# Editing a nanobody against a YgiT-type zinc finger protein

The target is a small protein with a YgiT-type zinc finger domain, from a marine sediment metagenome. The sequence used here may be one domain of a larger protein.

Target: MSQNKYCPICDSQELQIVTIAETFTNRAGEEIKMDNYEYTLCSECDLEFVTAKQARHNEEEYAKGSPR

Starting nanobody: EVQLVESGGGLVQPGGSLRLSCAASGVTSSLYSMGWFRQAPGKGREFVATHYDDLSIGRTNYADSVKGRFTISRDNAGNSVYLQMNSLRAEDTAVYYCLFLEISSDDDFDILSYWGQGTQVTVSS

The site spans the target's N-terminal loops around Pro8 and Ile9, a strand surface that includes Phe24, Tyr37 and Glu48, and a helix carrying Ala55, Glu59 and Tyr62. Residues are numbered sequentially along each chain, not by an antibody scheme.

All structures and binding effects described here come from a prediction model, not a laboratory test. Each variant is made by editing the incumbent, the best nanobody so far, and is then compared with it.

## Ser105→Met

Ser105, in the binder's CDR3 loop, only grazes the target's Ala52 and Arg56. With Ser105→Met, the binder likely ranks alongside the incumbent. Methionine lies against Arg56 and hydrogen-bonds to it through its backbone, but this contact may be too peripheral to matter. The starting design stays.

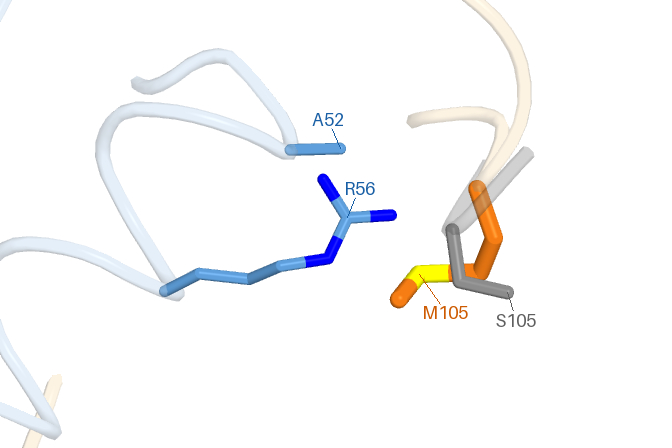
Ser105→Met near the target's Ala52 and Arg56, with the old side chain in gray, the new one in orange and target residues in blue. The close-ups each come from a single predicted structure, whose polar contacts are dashed; the discussion ignores those that don't recur across predictions.

## Leu99→Met/Ser105→Arg

In CDR3, Leu99 rests against the target's Ile9, while Ser105 skims Ala52 and Arg56. This variant's predicted binding is on par with the incumbent's.

Met99 keeps the Ile9 contact. Arg105 forms a salt bridge with the target's Glu59 and uses its backbone to bond with Arg56, and the binder's Asn61 gains a hydrogen bond to the target's Asp46 backbone. An exposed salt bridge competes with water, which may limit its value. Neither edit is kept.

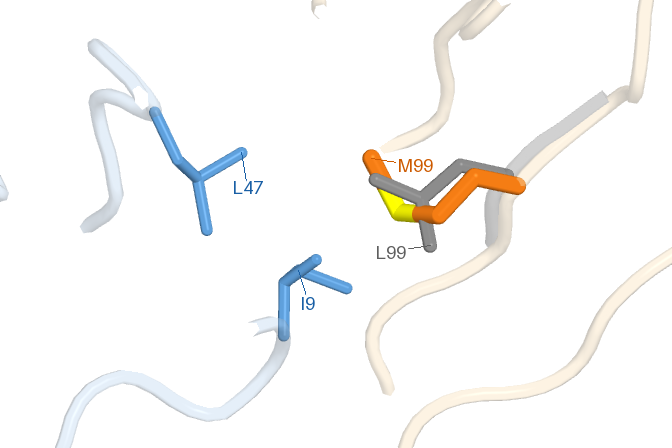
Leu99→Met beside the target's Ile9 and Leu47.

## Thr50→Asp

Thr50 in CDR2 makes only glancing contact with the target's Leu47. Carrying Thr50→Asp, the binder forms a predicted interaction that matches the incumbent's. Aspartate hydrogen-bonds to the backbone of the target's Glu48, but placing one acid near another could offset that gain. Threonine stays.

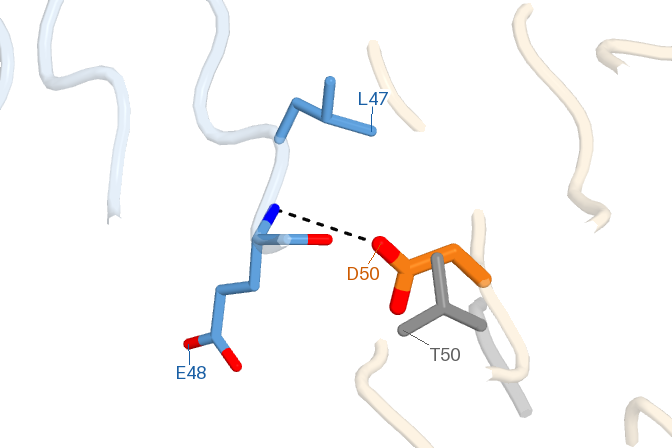
Thr50→Asp beside the target's Leu47 and Glu48.

## Asp53→Trp

Asp53, also in CDR2, has no lasting contact with the target. Given Asp53→Trp, the model would expect unaltered binding. Even the large indole ring finds no steady partner, so the added bulk apparently buries nothing useful. The edit is dropped.

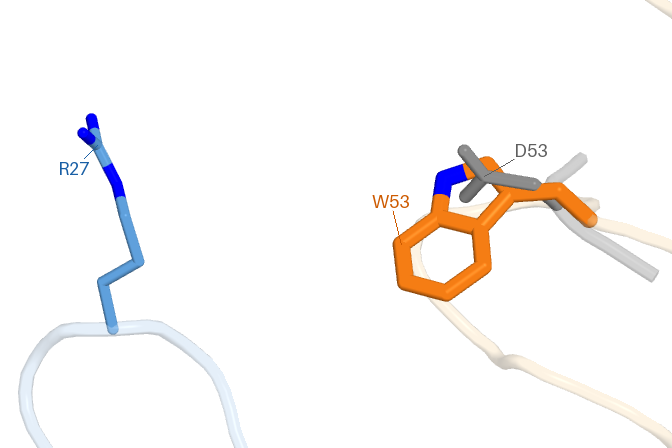
Asp53→Trp with the target's Arg27 nearby.

## Asp53→Asn

This edit removes the charge from the same uninvolved aspartate while keeping its shape. With Asp53→Asn, the binder likely ranks level with the incumbent. Asparagine makes no steady contact either, suggesting that neither size nor charge matters much here. Asp53 stays.

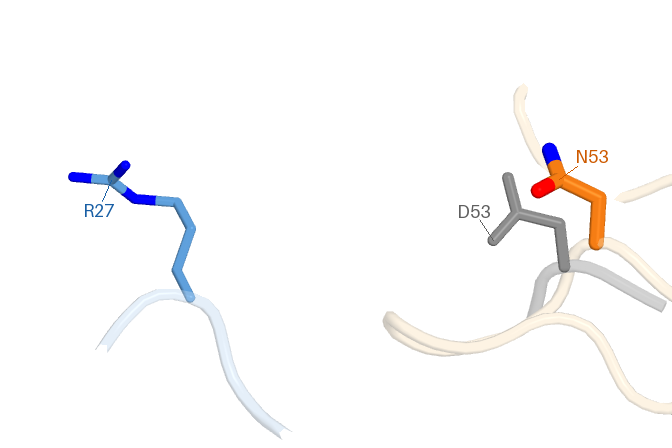
Asp53→Asn with the target's Arg27 nearby.

## Asp54→Ser

Asp54 in CDR2 hydrogen-bonds to Asn58 on the target's helix. Binding of the Asp54→Ser variant is predicted to be stronger than the incumbent's.

Serine bonds to the target's Glu59 instead. The binder's Ser56 now also engages Glu59, through side chain and backbone, and leans on the target's Tyr62. The binder's Leu55 and Arg59 lose their packing against the target's Glu59 and Tyr39, respectively. Replacing a negative charge with a small hydrogen-bond donor plausibly lets the loop settle around the glutamate. This variant becomes the incumbent.

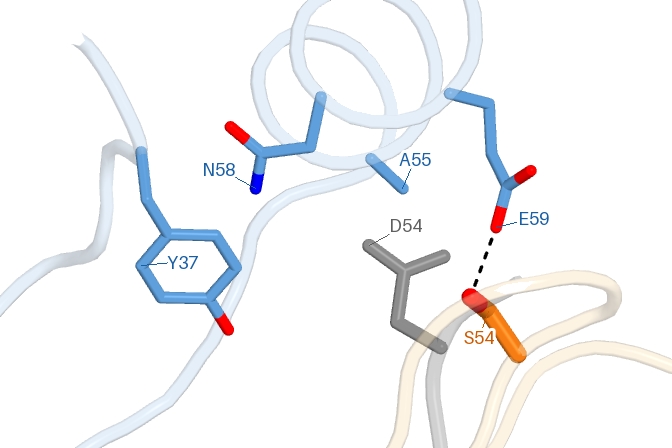
Asp54→Ser among the target's Tyr37, Ala55, Asn58 and Glu59.

## Ser56→Lys/Ile57→Phe

In CDR2, Ser56 bonds to the target's Glu59 and touches Tyr62, while Ile57 nestles among Phe24, Tyr37, Asn58 and Tyr62. Carrying both edits, the binder forms a modelled interaction about as strong as the incumbent's.

Lys56 trades serine's hydrogen bonds for a salt bridge with Glu59, and Phe57 extends its reach to the target's Met34 and Glu59. The binder's Tyr52 picks up the target's Tyr39 and Glu48. The extra contacts may only make up for the lost hydrogen bonds. The pair is not kept.

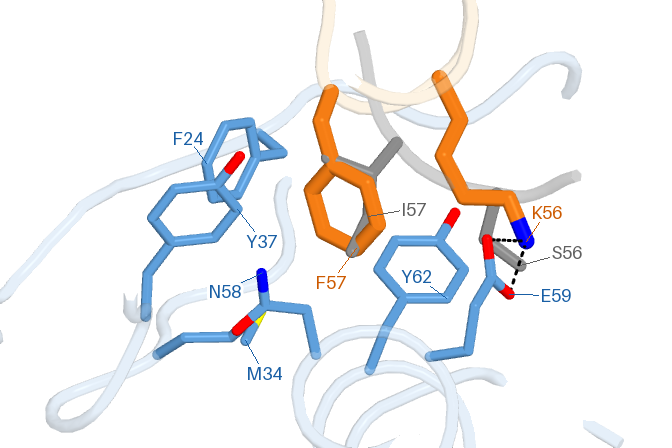
Ser56→Lys/Ile57→Phe with the target's Phe24, Met34, Tyr37, Asn58, Glu59 and Tyr62.

## Arg59→Ile/Ile111→Leu

The binder's Arg59, in CDR2, forms salt bridges with the target's Glu22 and Glu48 and lies against Tyr37. Ile111 in CDR3 contacts the target's Pro8 and Phe49. Given these edits, the model would expect diminished binding.

Ile59 meets Phe24 and Tyr37 but cannot pair with the glutamates, and Leu111 keeps only Phe49. The binder's Ser56 also loses its bonds to the target's Glu59, although CDR3 gains some packing elsewhere. The missing charge is a plausible cause, but this variant cannot separate the two edits. Both are discarded.

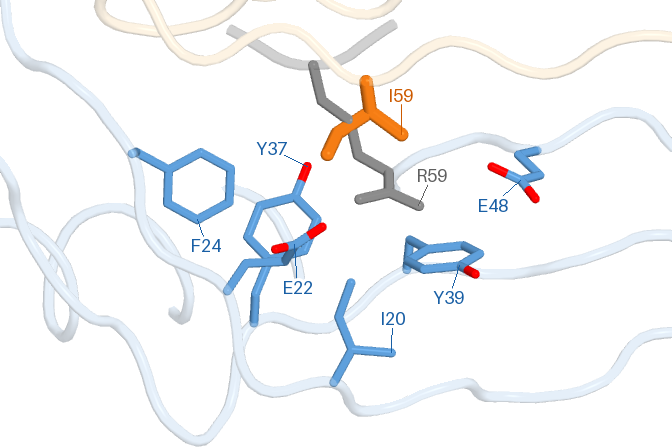
Arg59→Ile facing the target's Glu22, Phe24, Tyr37 and Glu48.

## Gly58→Thr

The binder's Gly58 sits in CDR2, just brushing the target's Phe24. With Gly58→Thr, the binder likely ranks above the incumbent.

Threonine also only brushes Phe24, so the contacts do not explain the gain. One possibility is that a β-branched residue, being less flexible than glycine, steadies the backbone between the binder's Ile57 and Arg59. Thr58 joins Ser54 in the new incumbent.

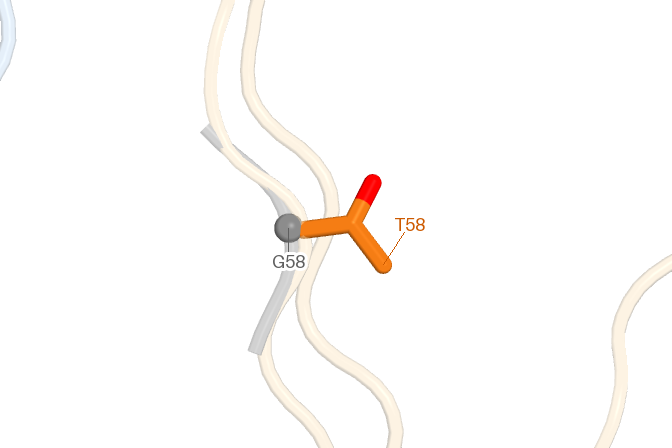
Gly58→Thr, with no target residue close enough to be drawn.

## Asp110→Arg

Asp110 in CDR3 has no steady partner on the target. The Asp110→Arg variant's computed binding is on par with the incumbent's. Arginine finds no partner either, and the binder's Ile111 slips off the target's Thr51. With nothing to pair with, the reversed charge seems to count for little, and it is not adopted.

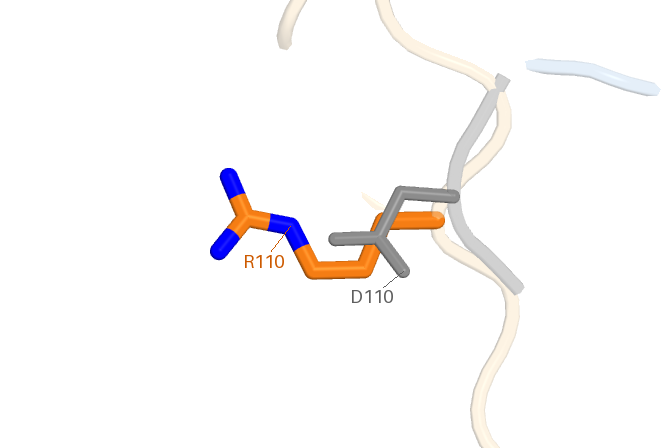
Asp110→Arg, with no target residue near enough to show.

## Leu55→Ile/Arg59→Tyr

In CDR2, the backbone of Leu55 bonds to the target's Glu59. The binder's Arg59 bridges the target's Glu22 and Glu48 and rests on Tyr37. Carrying these edits, the binder forms a predicted interaction weaker than the incumbent's.

Ile55 keeps the backbone bond and adds one to the target's Arg27. Tyr59 contacts Phe24 and Tyr37 and hydrogen-bonds to Glu48, but the salt bridges are gone. A neutral hydroxyl is probably a poor substitute for a positive charge here, though Ile55 may share the blame. The incumbent stands.

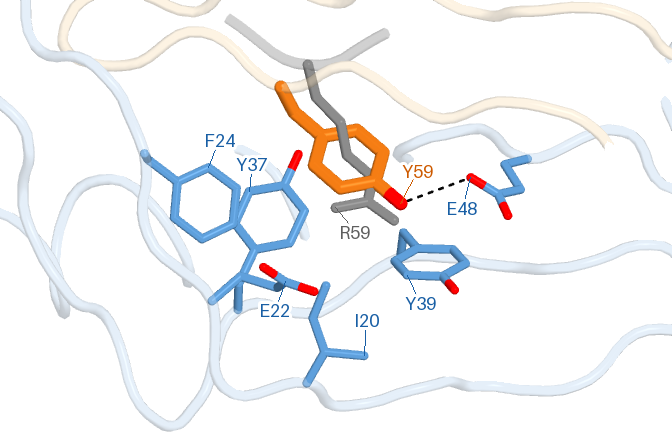
Arg59→Tyr facing the target's Glu22, Phe24, Tyr37 and Glu48.

## Phe109→Tyr

Phe109 in CDR3 lies against Asn4 and Lys5 near the target's N-terminus. Given Phe109→Tyr, the model would expect no real change in binding. The ring now contacts the target's Gln3, Asn4 and Thr51, and the added hydroxyl finds no hydrogen bond, so this looks like an even exchange. Phenylalanine stays.

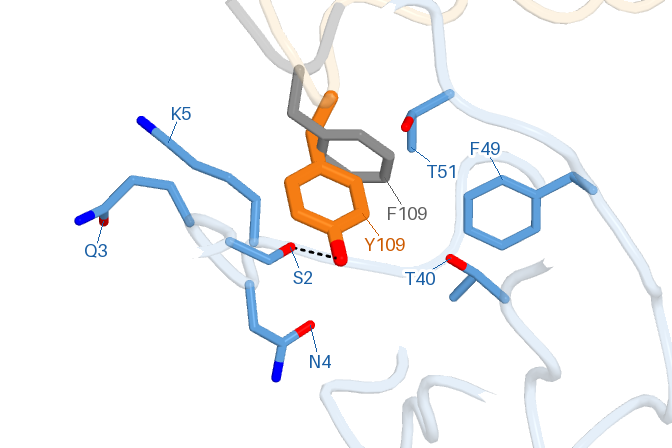
Phe109→Tyr near the target's Gln3, Asn4, Lys5 and Thr51.

## Leu112→Asp

Leu112 in CDR3 makes no persistent contact with the target. With Leu112→Asp, the binder likely ranks alongside the incumbent. Aspartate stays clear of the target too, which probably explains why so sharp a change in chemistry is tolerated. It is not carried forward.

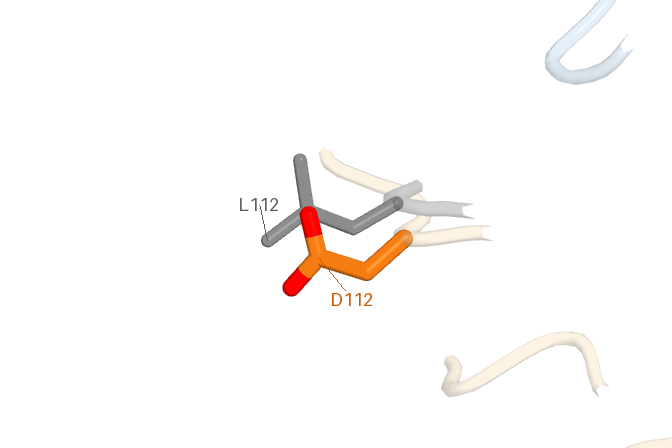
Leu112→Asp, with no target residue within drawing range.

## Glu102→Gln

Glu102 is another CDR3 residue without a steady target contact. Predicted binding for the Glu102→Gln variant is comparable to the incumbent's. Glutamine remains unengaged, while the binder's Asp108 picks up a contact with the target's Ser2. The charge at 102 appears unimportant, and the incumbent is unchanged.

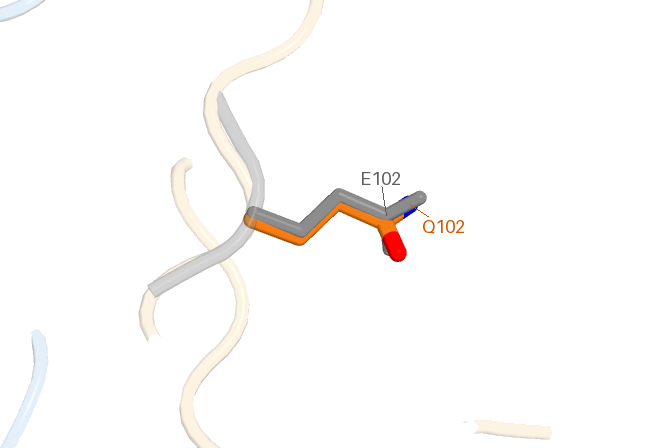
Glu102→Gln, with no target residue close enough to appear.

## Ser113→Ala

Ser113 in CDR3 hydrogen-bonds to the backbone of the target's Pro8. Carrying Ser113→Ala, the binder forms a modelled interaction that matches the incumbent's. Alanine loses the bond and only skims Pro8 and Ile9, while the binder's Phe109 gains contact with the target's Leu15. The serine's bond seems dispensable, but removing it brings no benefit, so Ser113 stays.

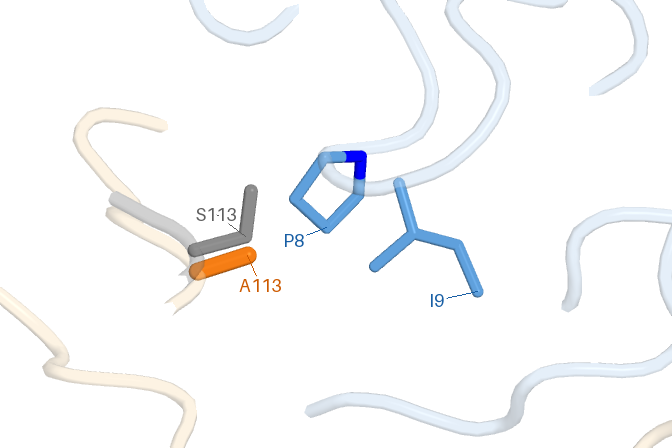
Ser113→Ala beside the target's Pro8 and Ile9.

## Leu31→Met/Ile111→Phe

Leu31 in CDR1 touches the target's Ala55, and Ile111 in CDR3 sits against Pro8, Phe49 and Thr51. Given these edits, the model would expect binding to stay about the same.

Both new side chains keep their predecessors' partners. Around them, the binder's Asp108 gains hydrogen bonds to the target's Thr51 and Ala52, while the binder's Leu101, Ile103 and Ser113 give up contacts. The gains and losses may simply cancel. Neither edit is kept.

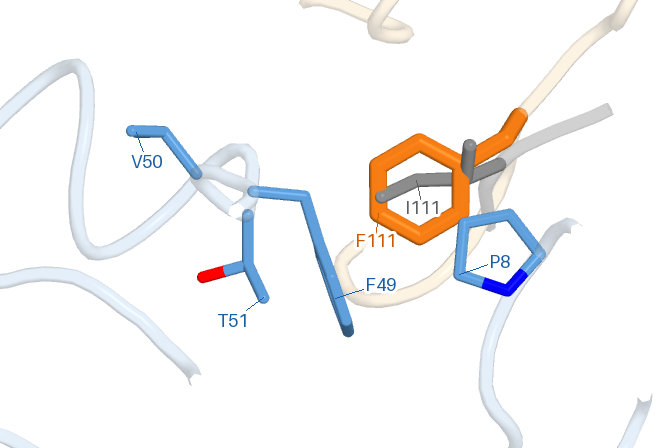
Ile111→Phe against the target's Pro8, Phe49, Val50 and Thr51.

## Arg59→Met

Here the binder's Arg59, with its salt bridges to the target's Glu22 and Glu48 and its contact with Tyr37, is edited alone. With Arg59→Met, the binder likely ranks far below the incumbent.

Methionine is long and flexible like arginine and still touches Tyr37, but it engages neither glutamate. Isoleucine, tyrosine and methionine all lack the positive charge, and every variant carrying one of them here falls behind, which points to the salt bridges as the essential feature. Arg59 stays.

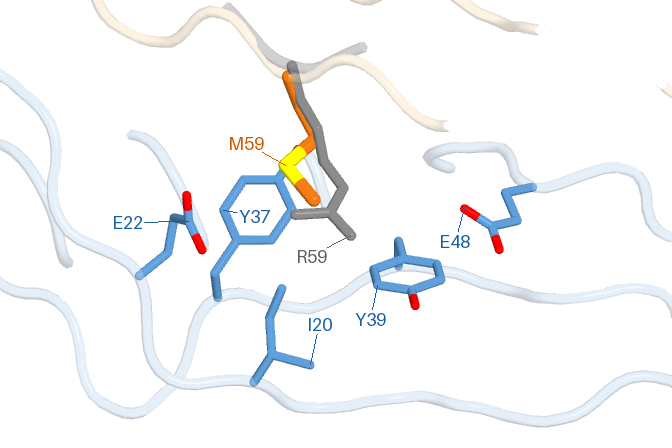
Arg59→Met facing the target's Glu22, Tyr37 and Glu48.

## Ser104→Pro/Asp110→Arg

In CDR3, Ser104 only grazes the target's Ala52, and Asp110 has no steady partner. This variant's binding is predicted to be stronger than the incumbent's.

Pro104 remains at the margin, but Arg110 now forms a salt bridge with the target's Asp11 and bonds to the Cys7 backbone. The binder's Asp107 gains hydrogen bonds to the target's Gln3, Asn4 and Ala52, while its Leu31 and Ile111 let go of the target's Ala55 and Thr51, respectively.

Asp110→Arg alone made no predicted difference, so proline may shape the loop in a way that brings arginine into reach. Proline was never tried alone, so the gain belongs to the pair, and both are kept.

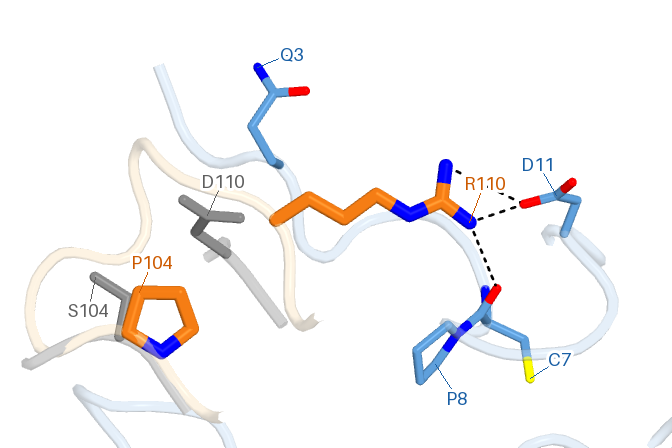
Ser104→Pro/Asp110→Arg with the target's Gln3, Cys7, Pro8 and Asp11.

## The resulting design

The best design overall carries Asp54→Ser/Gly58→Thr/Ser104→Pro/Asp110→Arg. Its predicted binding is far better than the starting nanobody's, and the model is confident about the interface.

Final nanobody: EVQLVESGGGLVQPGGSLRLSCAASGVTSSLYSMGWFRQAPGKGREFVATHYDSLSITRTNYADSVKGRFTISRDNAGNSVYLQMNSLRAEDTAVYYCLFLEIPSDDDFRILSYWGQGTQVTVSS

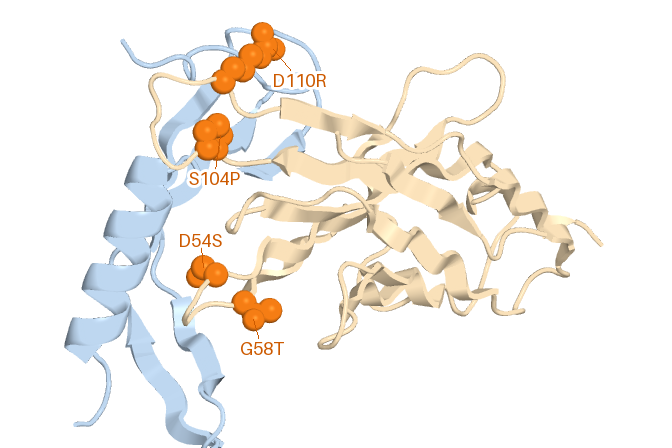
The final complex, with the target in pale blue, the binder in pale orange and the side chains that differ from the start as orange spheres.

## What this target wants from a binder

Above all, the predictions favor arginine at binder position 59, between the target's Glu22 and Glu48. At the target's Glu59 they favor small hydrogen-bond donors, supplied by the binder's Ser54 and Ser56. The binder's position 57 suits a hydrophobic side chain against the target's Phe24, Tyr37 and Tyr62, and its position 58 does better with threonine than glycine.

The target's Pro8, Ile9, Leu47 and Phe49 form a nonpolar patch, covered by the binder's Phe37, Leu99, Leu101, Ile111 and Trp115. Nearby, the predictions favor Pro104 together with Arg110, in a CDR3 that reaches the target's Asp11 and N-terminal residues.

They argue against an uncharged residue at binder position 59 and against aspartate at 54. They show little reward for editing the binder's unengaged positions 53, 102 and 112, or for a longer side chain at 105, even when it adds contacts.